# Antibody Fv variants against a bacterial DUF861 domain-containing protein

The target is a bacterial DUF861 domain-containing protein: MSASIVRLDGEVEADTSEPAGDRLIAGHPRMEVRNYFADGTQQFFAGRWSATRGKWRIRYTENELCVMTAGRVVLESTTGQRCTFGPGDAFVVPAGFVGTWEVIEDCAKIYAIFESKD

The starting Fv, with heavy and light chains each numbered sequentially: VH: EVQLVESGGGLVKPGGSLRLSCAASGFTFSDHNMHWVRQTPEKRLEWVATINKDGSRTYFPDSVKGRFTISRDNAKNSLYLQMNSLRAEDTAVYYCARTPVIDNGNWLFALDVWGQGTTVTVSS VL: DIVMTQTPLSLSVTPGQPASISCKSSQRLSLDQGFSYLNWYLQKPGQSPQLLIYYISDRFSGVPDRFSGSGSGTDFTLKISRVEAEDVGVYYCMQSNKYPYTFGGGTKVEIK

Folding the sequences together gives this model.
């Protein structure tokens, strides 16, 4: 049978979380993830993510395409690159990125993730 | 020399209380988040509590939430664990541990220094 | 809570031979935060735990290069390329992605 097209809008139970205290910088951010697709190798994922206001440390082991659908966020690298994104903006957080994620206005995104097993 | 020394362990009856202390030396204590981790008689390690560097945020697993309180005195380089309503399953060696300083992209979300531990026995 | 499962429970190794320890998490560590905070600790006999590996594969200061970590998703491995007498003890994996922080059950490494 051929594979089916997967929409990113059906009923999927949200996985809720918050940054652990060692990573938290400011606020009380709460995050929700709905992952709609994982490939057979568990390396490619696609879904929706949202978060409330706060700031926390991030380090990426995966490449992530982000398309913002609501709110406003600031990403800042440890080397000083600082970017602000809002609805309609698309960007990639590459594997190896080290920095911070700050939610200025409660936000949401569509994501696609690739994580190498090596 | 960076050092953490726990004290205050002992034998206590179920329902009792005990206060553990951890004395820090050889580093700037107020720069570090601090933790308590216990090791059961079966040698399992269990995270027990976390307190951030200025003491404004504390975190606990459900197994101890409401019974244990973590605090720190940065002027005395000391970390504390107040344990109330103790149960037999709280019997363990209690370690204090630190997270390394996180700055300039040096993020080690790990426990790089542990004390020698202090033994708590909860028994009738 | 994220359950960390280690195998084997114990390992008896001839000196100079390799050893491999598996750690599996009950859910993916990286999905919603872009990273896996998977650490390895060694508890030598009579001592408190000491940090060996953080971020899956990065050796802590002073840790010999015979120790290596790897893995992703739910499957993580610690390897010792040539076991020495000083490497005996119990090895623990730990995730620090999500509270509560959780440890694996431990793997005892002995010399035979």

All structures and binding effects here are computed, so however plausible they look, none is a measurement.

## Variant 1: heavy asparagine 33 to serine, light serine 96 to asparagine

The Fv bearing both changes is predicted to stick to the target better than the starting design, and becomes the current lead. Heavy Asn33 hydrogen-bonds to target Asp22, whereas serine only grazes it. Light 96 keeps its backbone hydrogen bond to target Arg23.

Light Lys98 gains a hydrogen bond to the target Thr16 backbone, but other contacts disappear, including heavy Thr99's bond to target Asp22. These contacts don't readily explain the gain.

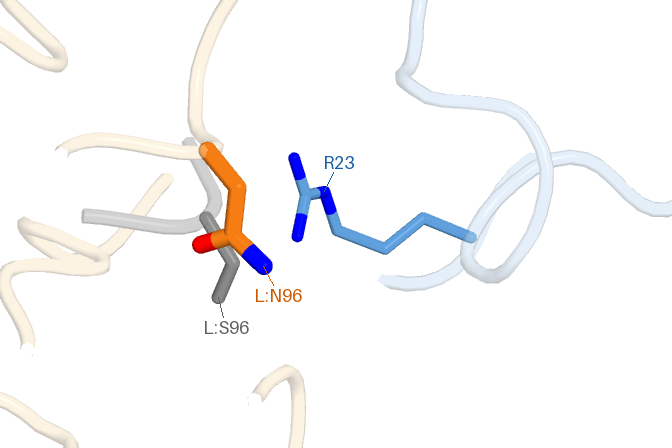
Light serine 96 to asparagine, with the old side chain gray, the new one orange and target Arg23 blue. Only one of the repeated predictions is pictured each time, with dashes for its possible hydrogen bonds; the description keeps to bonds found in a majority of the models.

## Variant 2: light leucine 31 to serine

This variant is a weaker predicted binder than the current lead, so leucine stays. Light Leu31 rests against target Asn35 and Phe45, while serine only brushes target Glu62 and Ile113. The Fv also shifts, and light Lys98 loses its bond to target Thr16. Leucine's hydrophobic bulk probably helps seat the loop.

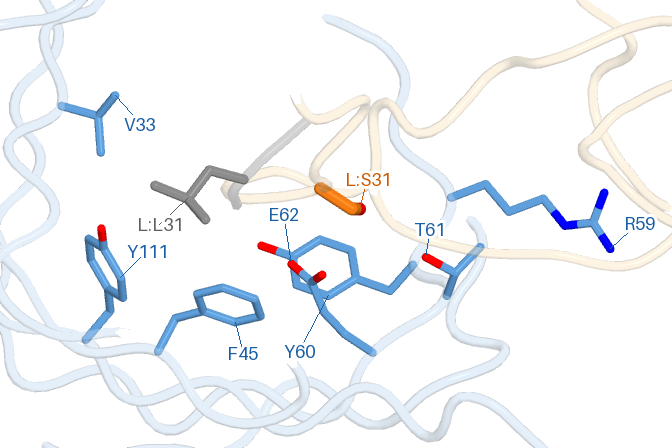
Light leucine 31 to serine, among target residues including Val33, Phe45 and Glu62.

## Variant 3: heavy proline 100 to glycine, light aspartate 32 to serine

After these changes, predicted affinity is higher, and both carry forward. Light Asp32 makes only glancing contact with target Val33 and Trp49. Serine hydrogen-bonds to target Glu64 and Lys109, bonds through its backbone to target Glu62, and sits against target Tyr111. A small neutral hydroxyl plausibly suits those glutamates better than another negative charge.

Heavy 100 has no lasting target contact either way, but heavy Thr99 regains its bond to target Asp22. Glycine could help that loop settle, so neither change gets sole credit.

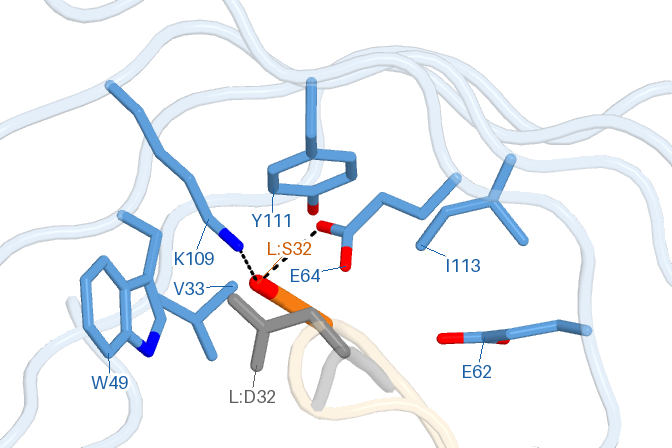
Light aspartate 32 to serine, near target Glu62, Glu64, Lys109 and Tyr111.

## Variant 4: light tyrosine 54 to valine, light tyrosine 55 to phenylalanine

Evaluated together, these changes give modelled binding about as strong as the current lead's, and neither is kept. Light 54 loses a faint contact with target Arg59. Light Phe55 still lies against target Arg59 and Thr61 but lacks the hydroxyl that bonds to the target backbone at Arg59 and Tyr60. Heavy Trp107 trades its bond to target Arg59 for bonds to the target Ile58 and Gly99 backbones, which may compensate.

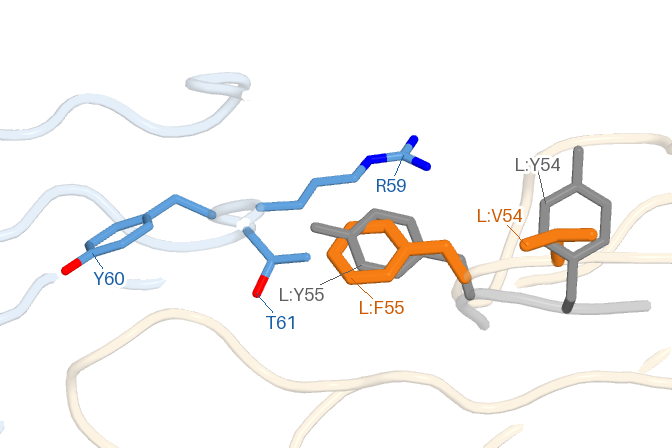
Light tyrosine 54 to valine and tyrosine 55 to phenylalanine, beside target Arg59, Tyr60 and Thr61.

## Variant 5: heavy threonine 99 to glutamate

The Fv carrying heavy Glu99 is expected to hold the target more tightly, and becomes the current lead. Threonine touches and hydrogen-bonds to target Asp22. Glutamate contacts both target Gly21 and Asp22, bonding to the latter's backbone. Heavy Lys53 and the heavy Ser33 backbone also engage that aspartate.

This puts two negative charges close together, which is normally unfavorable. The better fit around the target loop apparently outweighs it.

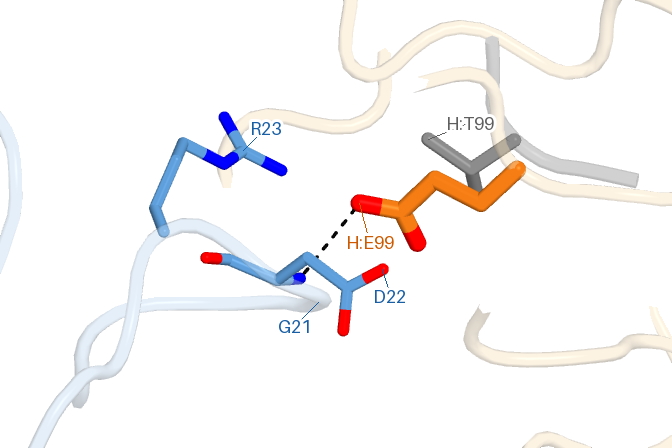
Heavy threonine 99 to glutamate, with target Gly21, Asp22 and Arg23.

## Variant 6: heavy asparagine 106 to glycine, light asparagine 96 to phenylalanine

This pair makes a far weaker predicted binder than the current lead and is dropped. Heavy 106 loses a marginal contact with target Arg59, while light 96 retains its backbone bond to target Arg23. Elsewhere, the new heavy Ser33 and Lys53 contacts with target Asp22 vanish, as does heavy Glu99's contact with target Gly21.

Phenylalanine may crowd this region, or glycine may loosen the heavy loop. The pair cannot separate those possibilities.

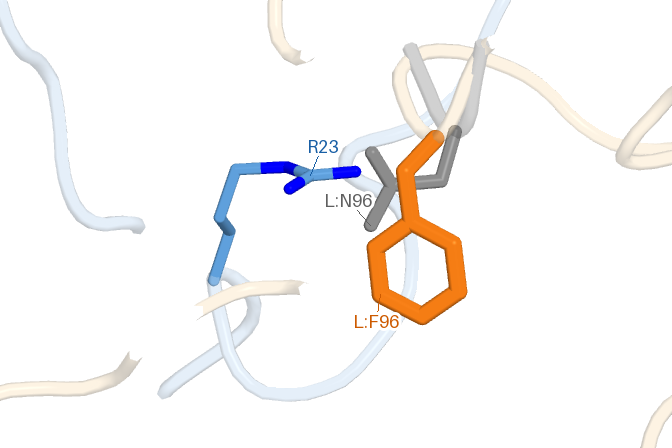
Light asparagine 96 to phenylalanine, beside target Arg23.

## Variant 7: light tyrosine 37 to lysine

After this change, computed affinity is lower, so the current lead stands. Light Tyr37 lies against target Arg23, which lysine hardly reaches. Light Gly34 also loses its backbone bonds to target Thr61 and Glu62. An aromatic face is likely a better neighbor for arginine than a flexible, positively charged chain.

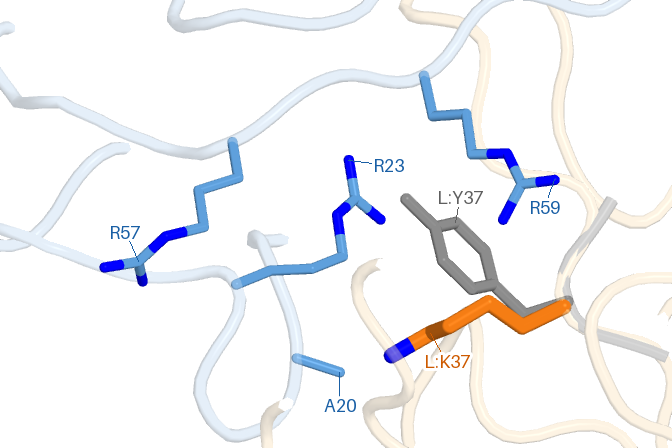
Light tyrosine 37 to lysine, with target Ala20, Arg23, Arg57 and Arg59.

## Variant 8: heavy serine 33 to threonine, light tyrosine 37 to arginine

Modelled with both changes, the Fv binds more weakly than the current lead, and neither is kept. Heavy Thr33 preserves serine's hydrogen bonds to target Asp22. Light Arg37 gives up the packing against target Arg23 and bonds to the target Ala20 backbone instead. Light Gly34 again loses its bond to target Thr61.

The resemblance to the lysine variant casts suspicion on positive charge at light 37, though threonine may contribute.

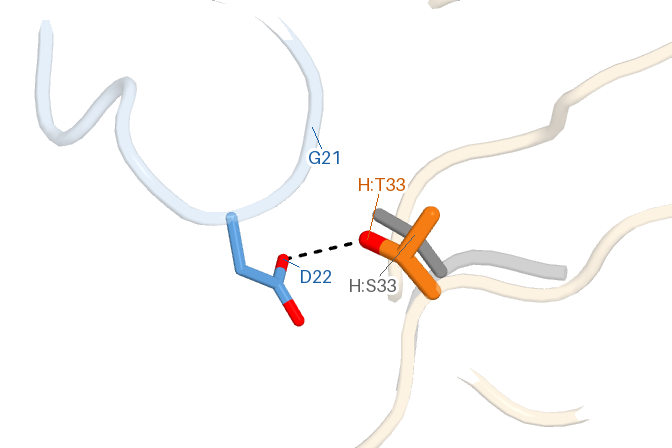
Heavy serine 33 to threonine, beside target Gly21 and Asp22.

## Variant 9: light glutamine 33 to lysine

The Fv bearing light Lys33 is predicted to stick about as well as the current lead, so glutamine stays. Glutamine nestles among target Met31, Trp49 and Trp56, hydrogen-bonding to the last. Lysine instead forms a salt bridge with target Asp15 and touches target Val33. Neighboring light residues both gain and lose hydrogen bonds, suggesting an even trade between two arrangements.

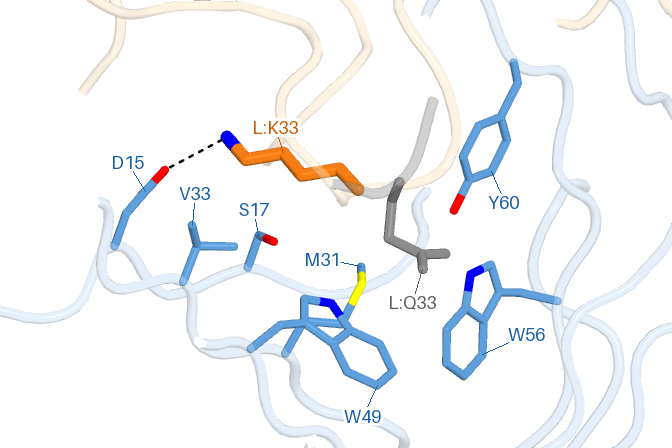
Light glutamine 33 to lysine, among target residues including Asp15, Val33, Trp49 and Trp56.

## Variant 10: light phenylalanine 35 to tyrosine

As a variant of the current lead, this is predicted to be a roughly equal binder, and it is not adopted. The ring's contact moves from target Arg59 to target Trp56, and light Leu31 picks up target Val33. The added hydroxyl finds no hydrogen-bond partner on the target, which may be why it buys nothing.

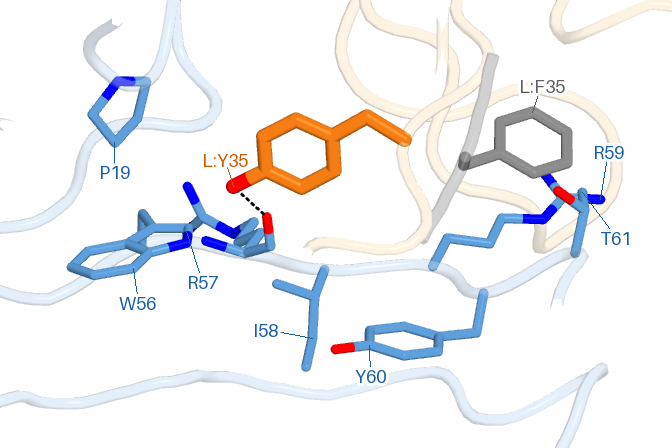
Light phenylalanine 35 to tyrosine, with target Pro19 and Trp56 through Thr61.

## Variant 11: heavy asparagine 106 to leucine, light tyrosine 37 to tryptophan

After both changes, expected affinity is about the same, and the current lead stays. Heavy 106 only skims target Arg59 with either side chain. Light Trp37 maintains the packing against target Arg23 and extends to target Arg59. Set beside the lysine and arginine variants, this supports an aromatic preference at light 37, with no evident reward for a larger ring.

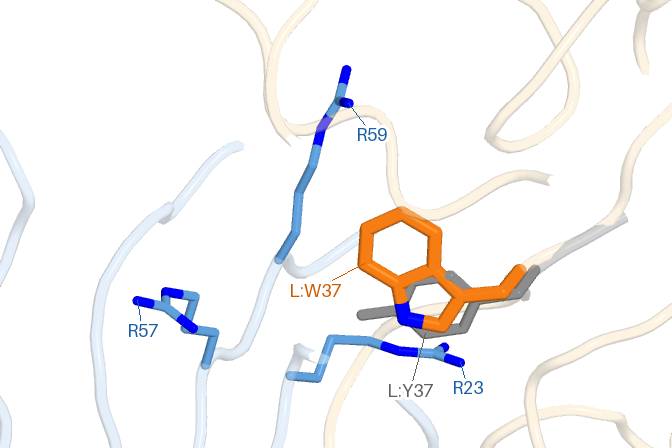
Light tyrosine 37 to tryptophan, with target Arg23, Arg57 and Arg59.

## Variant 12: light phenylalanine 35 to aspartate

Modelled with light Asp35, the Fv binds more strongly and takes over as the current lead. Phenylalanine leans on target Arg59, whereas aspartate has only faint contact with target Arg57, Ile58 and Arg59. Light Gln33 meanwhile swaps target Met31 for target Trp101.

Direct contacts don't account for the gain. Longer-range attraction to the target arginines is a reasonable guess, although the aspartate forms no salt bridge.

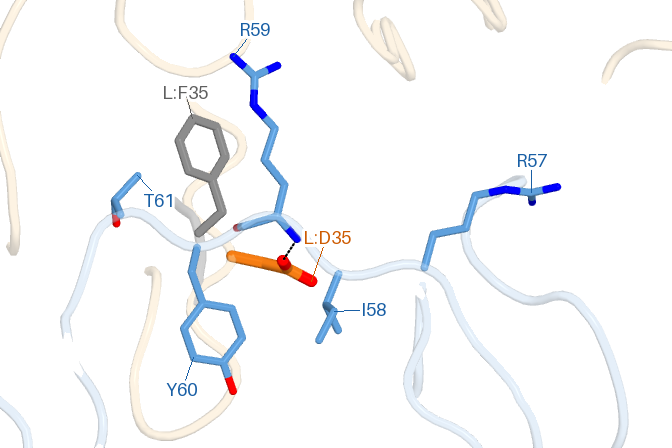
Light phenylalanine 35 to aspartate, alongside target Arg57 through Thr61.

## Variant 13: light arginine 28 to lysine

The Fv with light Lys28 is computed to hold on about as well as the current lead, so arginine remains. Both side chains lie against target Phe45 and form salt bridges with target Glu62 and Glu115. Either long, positive side chain seems able to do this job.

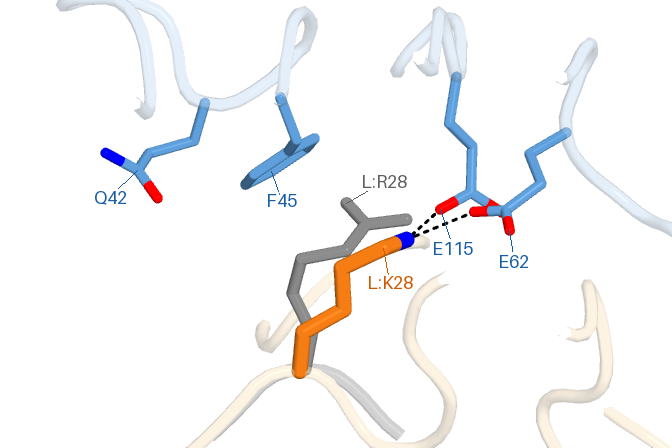
Light arginine 28 to lysine, with target Gln42, Phe45, Glu62 and Glu115.

## Variant 14: heavy serine 33 to arginine

This variant is a far weaker predicted binder than the current lead and is set aside. Heavy Ser33 hydrogen-bonds to target Asp22 through both backbone and side chain. Arginine still touches that residue but bonds to the target Gly21 backbone instead.

Heavy Lys53 loses target Asp22, and heavy Arg57 loses target Leu24 and Gly27. Despite the complementary charge, arginine is probably too bulky to fit without displacing its neighbors.

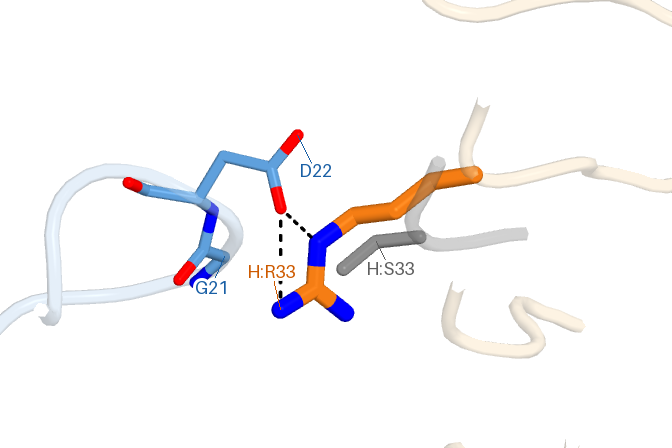
Heavy serine 33 to arginine, beside target Gly21 and Asp22.

## The best design and what the predictions favor

Variant 12 is the best overall, with far stronger predicted binding than the start and a confidently modelled interface. It carries heavy Ser33, Glu99 and Gly100, plus light Ser32, Asp35 and Asn96.

Its sequence: VH: EVQLVESGGGLVKPGGSLRLSCAASGFTFSDHSMHWVRQTPEKRLEWVATINKDGSRTYFPDSVKGRFTISRDNAKNSLYLQMNSLRAEDTAVYYCAREGVIDNGNWLFALDVWGQGTTVTVSS VL: DIVMTQTPLSLSVTPGQPASISCKSSQRLSLSQGDSYLNWYLQKPGQSPQLLIYYISDRFSGVPDRFSGSGSGTDFTLKISRVEAEDVGVYYCMQNNKYPYTFGGGTKVEIK

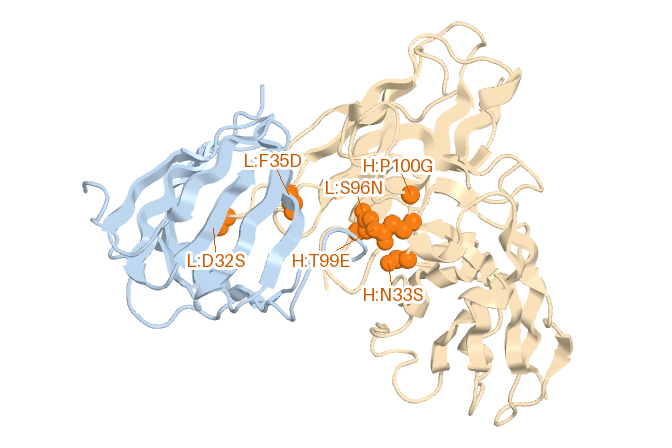
The whole final complex, with the target pale blue, the Fv pale orange and side chains that differ from the start as orange spheres.

The predictions favor a close fit around target Gly21, Asp22 and Arg23. That means a small polar residue at heavy 33, glutamate over threonine at heavy 99, and an aromatic at light 37. Heavy Phe109 and light Tyr99 and Tyr101 also line this loop, while heavy Trp107 covers the patch around target Arg57 and Val98, though these positions are never varied.

In the first light-chain binding loop, the predictions favor a positive side chain at 28, hydrophobic bulk at 31 and aspartate over an aromatic at 35. Small, neutral serine looks suitable at light 32, although its evidence comes from a paired change. Light 33 accepts glutamine or lysine.

They argue against arginine at heavy 33, serine at light 31, positive charge at light 37, and the combination of heavy Gly106 with light Phe96.